Editing a minibinder against ribosomal protein uL29

The target is large ribosomal subunit protein uL29 from an unclassified Elusimicrobiota bacterium: MAKKVKFNELSMVELKTKIRDFENDMVLLRMKKNQKTLKDFTEIPKLRKNIARAKTFLNIKKKVDPPMAGKSARHGTPSALGGRENA

The starting design is a 90-residue minibinder: SKARIRRKKKLLRKYAKSISSRLRKLKRKARSKKLKAIAASLQENLNLIRNYLRAIGDDDDPDEDDLAFVIKFADKTLNKVNAALAIANQ

Predicted structure:
């Protein structure tokens, strides 16, 4: 079964770890290419896409759920706290 | 399914275009430092949506739940642009 990479279920910490794992895999793939032992050269652009997706997803999560709990709004605006969920 | 993913990709592209258009208007009308900072933050959101669209491309099918998450982010971004623009028009 071909496994699609899912990022939505990962925490920010897990997502950062996943990105690091992908980048390590890229190093390995590039070494195999240089040694002419890489059989499927589409693996490099596929992994590059996965790294780009994962990094973008992490940054989106940061915008939705800022990682620094407890700090006031960085712009000095309370944003009405959104506690009422102003529709 | 591939049909739902294609439809959601198309929807996300439409969101990106709408956000871009409305954000350009907001930047022209934003006069206060507060509105300019909001516009800059929303530009960051648009850049993230565009980066995601580039990363998924046309040939790869992203996970449907991931795509739905980004669409929700885009919807919220458009709502924020429209709200800020309404303030700028006053």
């Amino acid at each position: 079964m071909a496994k699609k990479v899912k990022f939505n279920e990962l925490s920010m910490v897990e997502l950062k770890t996943k990105i690091r794992d992908f980048e390590n895999d890229m190093v390995l793939l590039r070494m195999k290419k240089n040694q002419k032992t890489l059989k499927d050269f589409t693996e490099i652009p596929k992994l590059r896409k996965n790294i780009a997706r994962a990094k973008t997803f992490l940054n989106i999560k940061k915008k939705v759920d800022p990682p620094m709990a407890g700090k006031s709004a960085r712009h000095g605006t309370p944003s009405a706290l959104g506690g009422r969920e102003n529709a | 399914s591939k049909a739902r993913i294609r439809r959601k990709k198309k929807l996300l592209r439409k969101y990106a275009k709408s956000i871009s258009s409305r954000l350009r208007k907001l930047k022209r009308k934003a006069r206060s430092k507060k509105l300019k900072a909001i516009a800059a933050s929303l530009q960051e959101n648009l850049n993230l949506i565009r980066n995601y669209l580039r990363a998924i491309g046309d040939d790869d099918d992203p996970d449907e739940d991931d795509l739905a998450f980004v669409i929700k982010f885009a919807d919220k971004t458009l709502n924020k642009v429209n709200a800020a623009l309404a303030i700028a028009n006053q």

The site lies along a helical face of the target, with basic Lys49 and Arg53 at one end, hydrophobic Phe57, Ile60 and Val64 further along, and Lys63 beside them. A target loop, Lys4 to Asn8, borders this face. The binder meets it with its second and third helices and the loop between them.

All structures and binding outcomes here are computational estimates, and none has been measured. Each mutant is compared with the parent sequence, the best design so far. Residues belong to the binder unless assigned to the target.

The first mutant changes aspartate 60 to serine, and predicted engagement of the target stays about the same. Asp60, in the loop, forms salt bridges with target Lys49 and Arg53, whereas serine makes no lasting contact. Those bridges appear dispensable, perhaps because water competes for the charges.

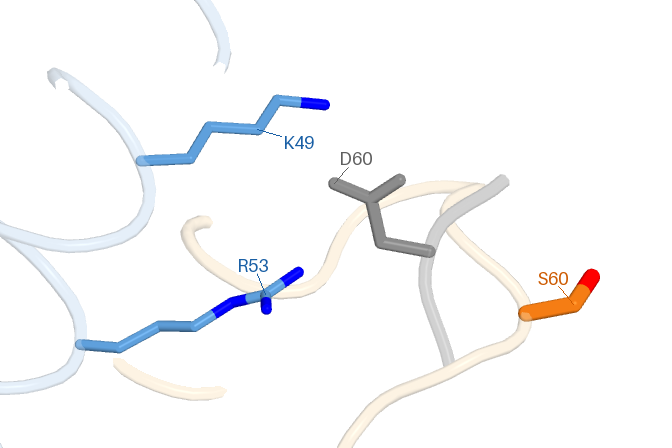
Aspartate 60 (gray) to serine (orange), with target Lys49 and Arg53 in blue. Throughout, dashed lines are the polar contacts of just the one model drawn; only those that persist from model to model count as bonds in the text.

The next edits are alanine 55 to phenylalanine and phenylalanine 73 to methionine, and the modeled complex suggests looser binding. In helix 2, Phe55 still rests against target Ala52 and Arg53 but loses the backbone hydrogen bond to that arginine. In helix 3, Met73 keeps target Ile60 and Val64 but loses target Lys63. Either loss could matter, and both edits are dropped.

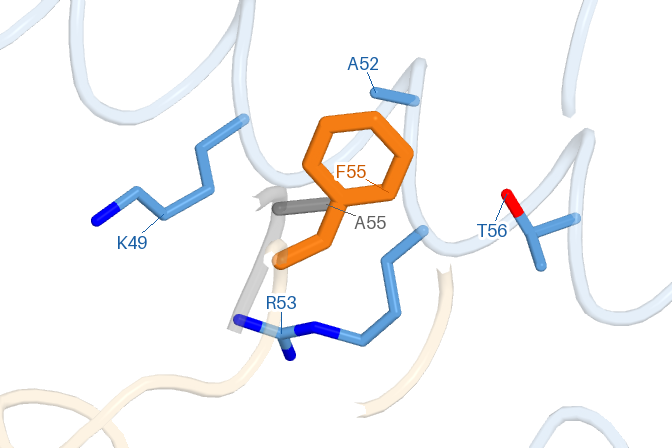
Alanine 55 to phenylalanine, beside target Ala52 and Arg53.

Alanine 55 to phenylalanine, now with aspartate 65 to glutamate, would on this prediction make binding little different. Phe55 behaves as before. In helix 3, Asp65 only grazes target Asn8, while Glu65 pairs with target Lys6 but approaches the like charge of target Glu9. Suspicion for the previous loss shifts toward Met73, although neither mutant isolates it.

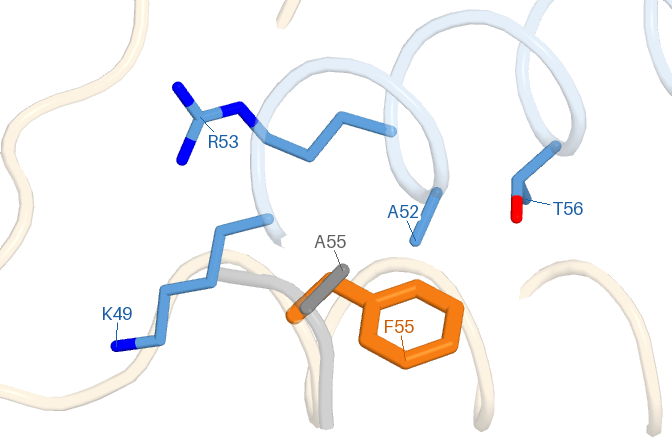
Alanine 55 to phenylalanine, among target Lys49, Ala52, Arg53 and Thr56.

With lysine 36 to arginine and aspartate 66 to glutamine, the mutant is predicted to perform far worse than the parent sequence. Position 36, in helix 2, has no steady contact with either side chain. Asp66, in helix 3, hydrogen bonds to the backbone of target Phe7 and Asn8, and Gln66 loses these bonds while still touching target Phe7 and Phe57. That loss is the likelier cause, since a short carboxylate is well suited to accepting bonds from backbone amides.

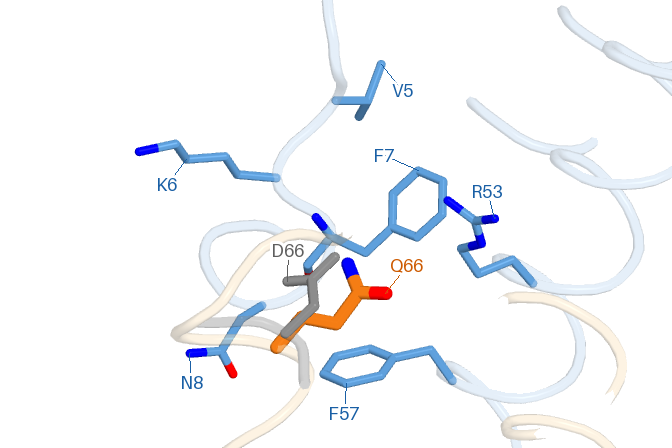
Aspartate 66 to glutamine, near target Lys6, Phe7, Asn8 and Phe57.

Asparagine 45 to threonine impairs computed binding. Asn45, in helix 2, hydrogen bonds to target Lys63, which the shorter threonine hardly reaches. Ser41 also loses its bonds to that lysine, suggesting that Asn45 helps hold a small polar network together.

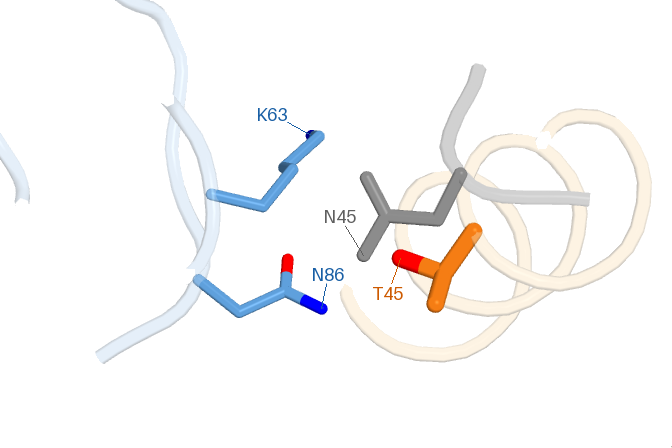
Asparagine 45 to threonine, with target Lys63 and Asn86.

On changing phenylalanine 69 to leucine, predicted engagement wanes sharply. Phe69, in helix 3, lies against target Asn8, Phe57, Ile60 and Lys61, and leucine retains only the Asn8 and Phe57 contacts. Hydrophobicity alone seems insufficient here, and a broad aromatic ring probably fills the space better.

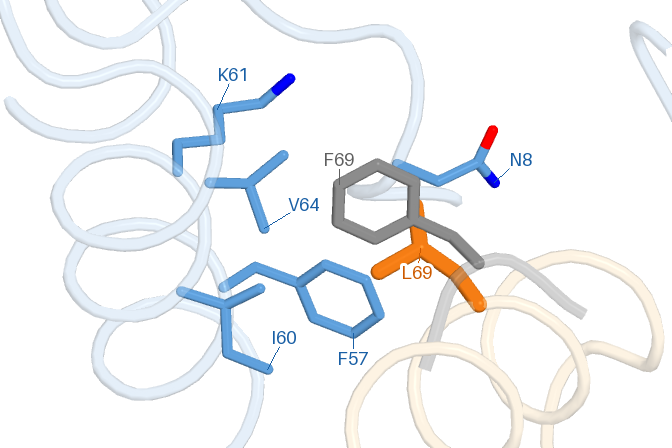
Phenylalanine 69 to leucine, with target Asn8, Phe57, Ile60 and Lys61.

For lysine 8 to leucine with alanine 55 to aspartate, the modeled complex suggests essentially unchanged binding. Position 8, in helix 1, stays out of steady contact. Asp55 keeps the packing against target Ala52 and Arg53, and trades the backbone bond to that arginine for a hydrogen bond to target Thr56. The starting design remains the parent sequence.

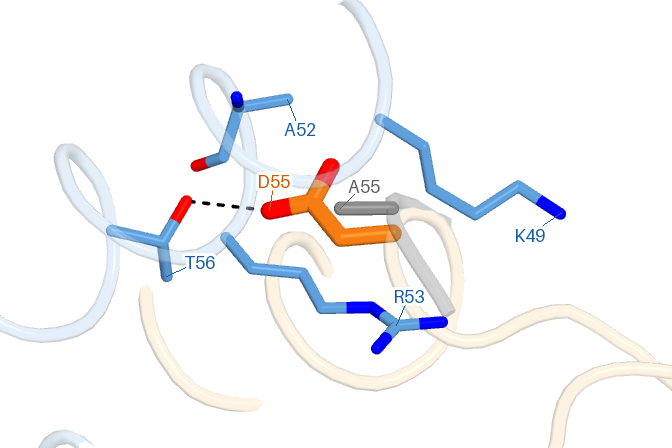
Alanine 55 to aspartate, with target Ala52, Arg53 and Thr56.

Proline 62 to valine with phenylalanine 69 to tyrosine would, on this prediction, make binding stronger. In the loop, Pro62 brushes target Lys4, and Val62 also brushes target Arg53. Tyr69 keeps a ring against target Asn8, Phe57 and Lys61, though it leaves target Ile60. Asp59 and Asp61 gain salt bridges to target Lys49 and Arg53 respectively, and Asp65 meets target Lys6. Removing proline may let the loop settle differently, but neither edit can be credited alone. Both enter the parent sequence.

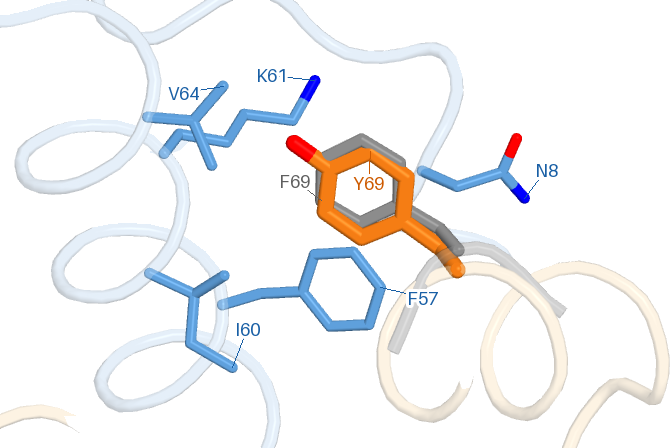
Phenylalanine 69 to tyrosine, with target Asn8, Phe57, Ile60 and Lys61.

The lysine 33 to alanine mutant is expected to perform on par with the new parent sequence. Neither side chain at this helix 2 position holds a target contact. Although Tyr69 regains target Ile60, the edit is not kept.

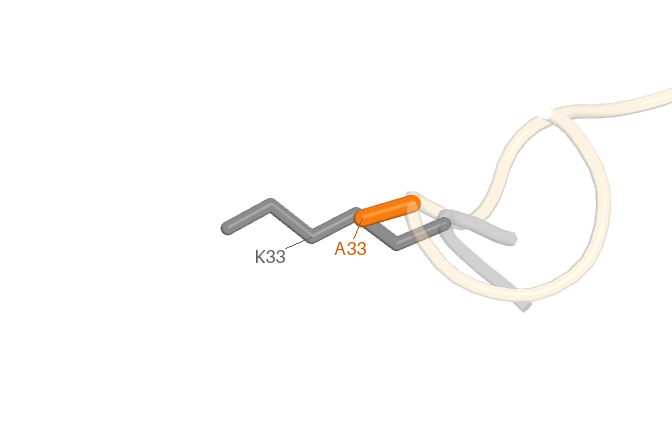
Lysine 33 to alanine, with no target residue close enough to draw.

Valine 70 to glutamate with lysine 72 to tyrosine severely impairs predicted binding. In helix 3, Val70 sits against target Phe57 and Ile60, while Lys72 only skims target Ala87. The mutant cannot be placed reliably on the target, so its contacts are unknown. Burying a charge in a hydrophobic patch is a plausible cause, but the edits are not separated.

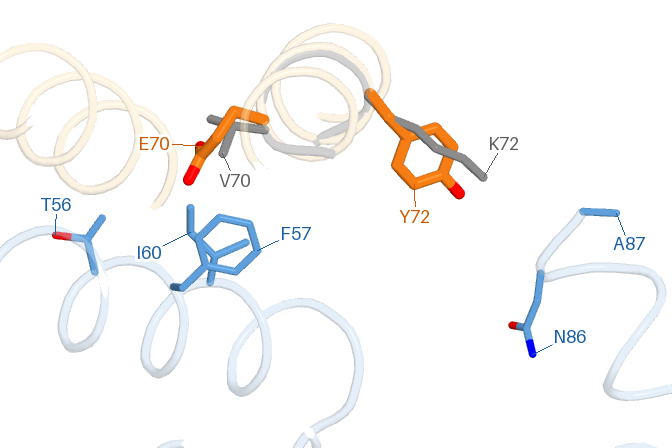
Valine 70 to glutamate and lysine 72 to tyrosine, laid onto the earlier design's pose near target Phe57, Ile60 and Ala87.

With glycine 57 to proline, predicted engagement intensifies. This loop glycine has no steady partner, whereas the proline ring lies against target Arg53. Tyr52 also meets that arginine, Leu48 reaches target Thr56, and Ile56 exchanges its packing on target Arg53 for a backbone hydrogen bond to target Lys49. The salt bridges from Asp59 and Asp61 disappear, so added packing and a stiffer loop may outweigh them. Pro57 joins the parent sequence.

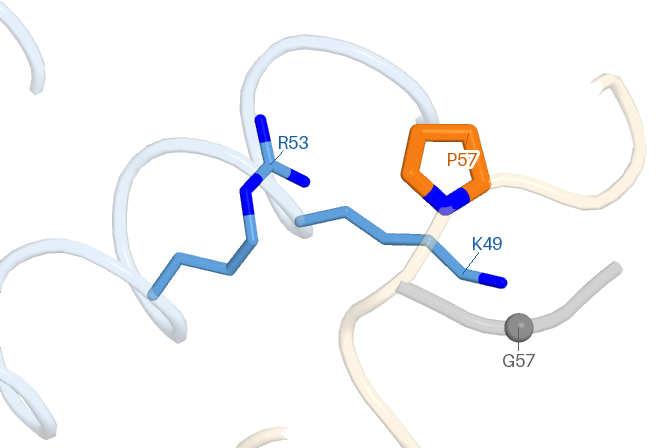
Glycine 57 to proline near target Lys49 and Arg53, with the old binder laid onto the new pose.

The modeled complex suggests that isoleucine 56 to threonine hardly changes binding. This loop residue gives up its backbone bond to target Lys49 and only grazes target Arg53. Ala55 and Pro57 lose their packing, while Tyr69 gains target Ile60. The contacts do not explain why these losses cost so little.

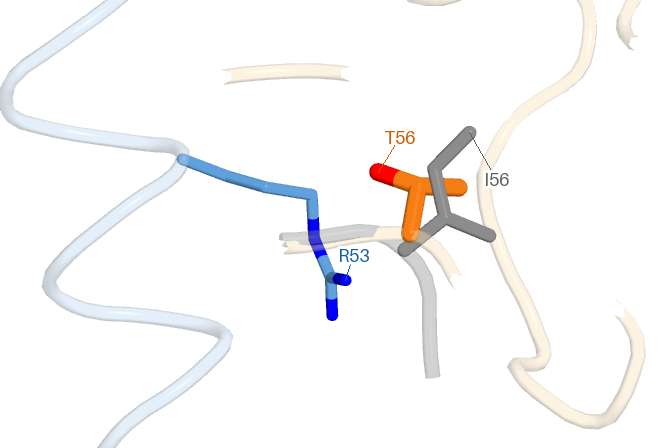
Isoleucine 56 to threonine, beside target Arg53.

On this prediction, leucine 67 to isoleucine would leave binding much as it is. Although position 67 follows Asp66 in helix 3, neither side chain makes sustained contact with the target.

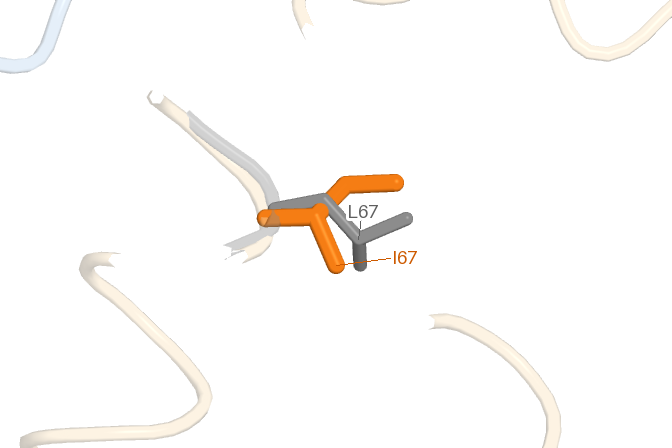
Leucine 67 to isoleucine, with no target residue near enough to show.

Alanine 55 to aspartate, now alone, is predicted to perform on par with the parent sequence. Asp55 preserves both the packing on target Ala52 and Arg53 and the backbone bond. Elsewhere, Ile56 and Asp58 release target Lys49 and Asp65 loses packing on target Lys6, while Asn45 and Tyr69 gain packing on target Lys63 and Ile60 respectively. These shifts may cancel, and alanine stays.

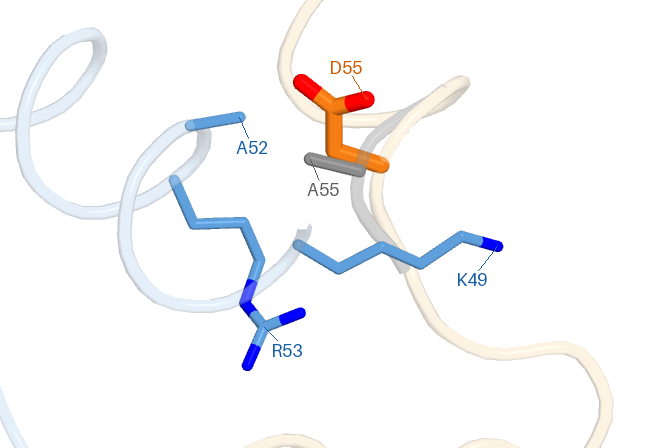
Alanine 55 to aspartate, with target Lys49, Ala52 and Arg53.

Alanine 55 to tyrosine with aspartate 66 to asparagine greatly impairs computed binding. Tyr55 keeps alanine's contacts, and Asn66 still bonds to the target loop's backbone, now including its Val5. Leu48, Ile56 and Pro57 lose contacts, while Asn51, Asp63 and Tyr69 gain some. The neutral amide may hold the loop less well than a carboxylate, or the tyrosine may disturb its neighbors; the contacts do not settle which.

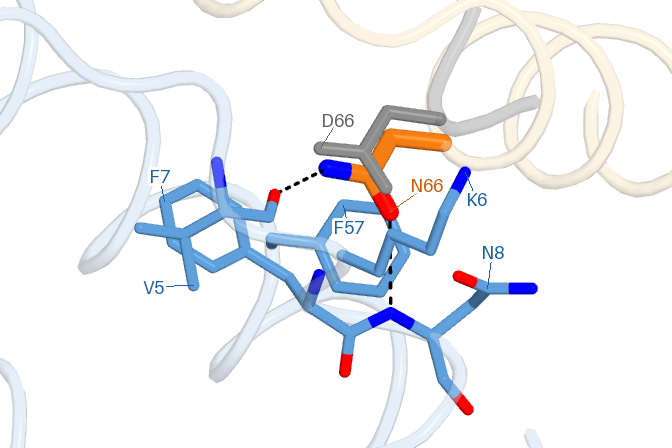
Aspartate 66 to asparagine, with target Val5, Lys6, Phe7, Asn8 and Phe57.

With aspartate 66 to tyrosine, predicted engagement falls steeply. No dependable pose emerges, but a bulky ring is unlikely to reproduce aspartate's bonds to target Phe7 and Asn8. This single edit isolates position 66 and supports the inference that it needs a small, charged acceptor.

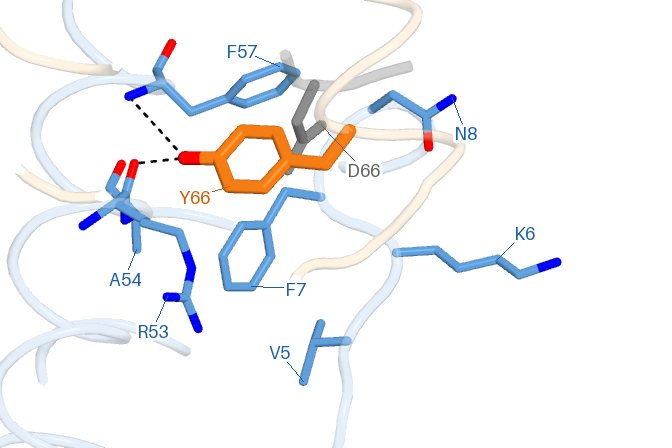
Aspartate 66 to tyrosine, near target Lys6, Phe7, Asn8 and Phe57.

The best design carries glycine 57 to proline, proline 62 to valine and phenylalanine 69 to tyrosine. Its interface is modeled with confidence, and it is predicted to bind far better than the start.

Its sequence is: SKARIRRKKKLLRKYAKSISSRLRKLKRKARSKKLKAIAASLQENLNLIRNYLRAIPDDDDVDEDDLAYVIKFADKTLNKVNAALAIANQ

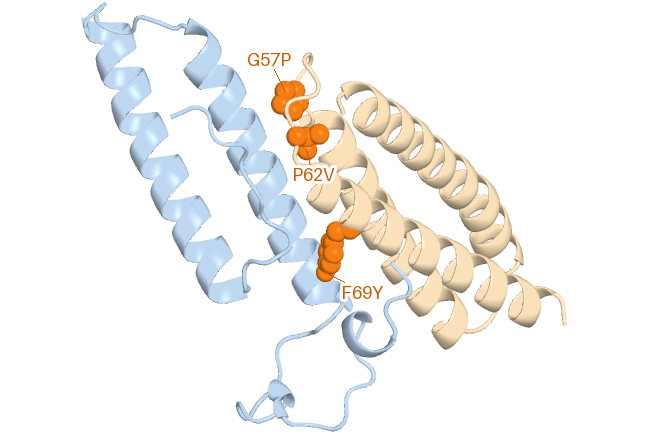
The final complex, with the target pale blue, the binder pale orange and side chains that differ from the start as orange spheres.

The predictions favor a binder that grips the target's loop with aspartate at 66 and covers its hydrophobic patch with an aromatic ring at 69 and, on the less direct evidence of paired edits, valine at 70 and phenylalanine at 73. They also favor asparagine at 45, joining Ser41 and Glu44 around target Lys63, proline at 57 against target Arg53, and Val62 together with Tyr69. Positions 33, 56, 60 and 67 tolerate the edits tried, and 55 accepts aspartate. The edits to avoid are replacing Asp66, exchanging the ring at 69 for leucine, shortening Asn45 to threonine and, probably, placing a charge against target Phe57 and Ile60.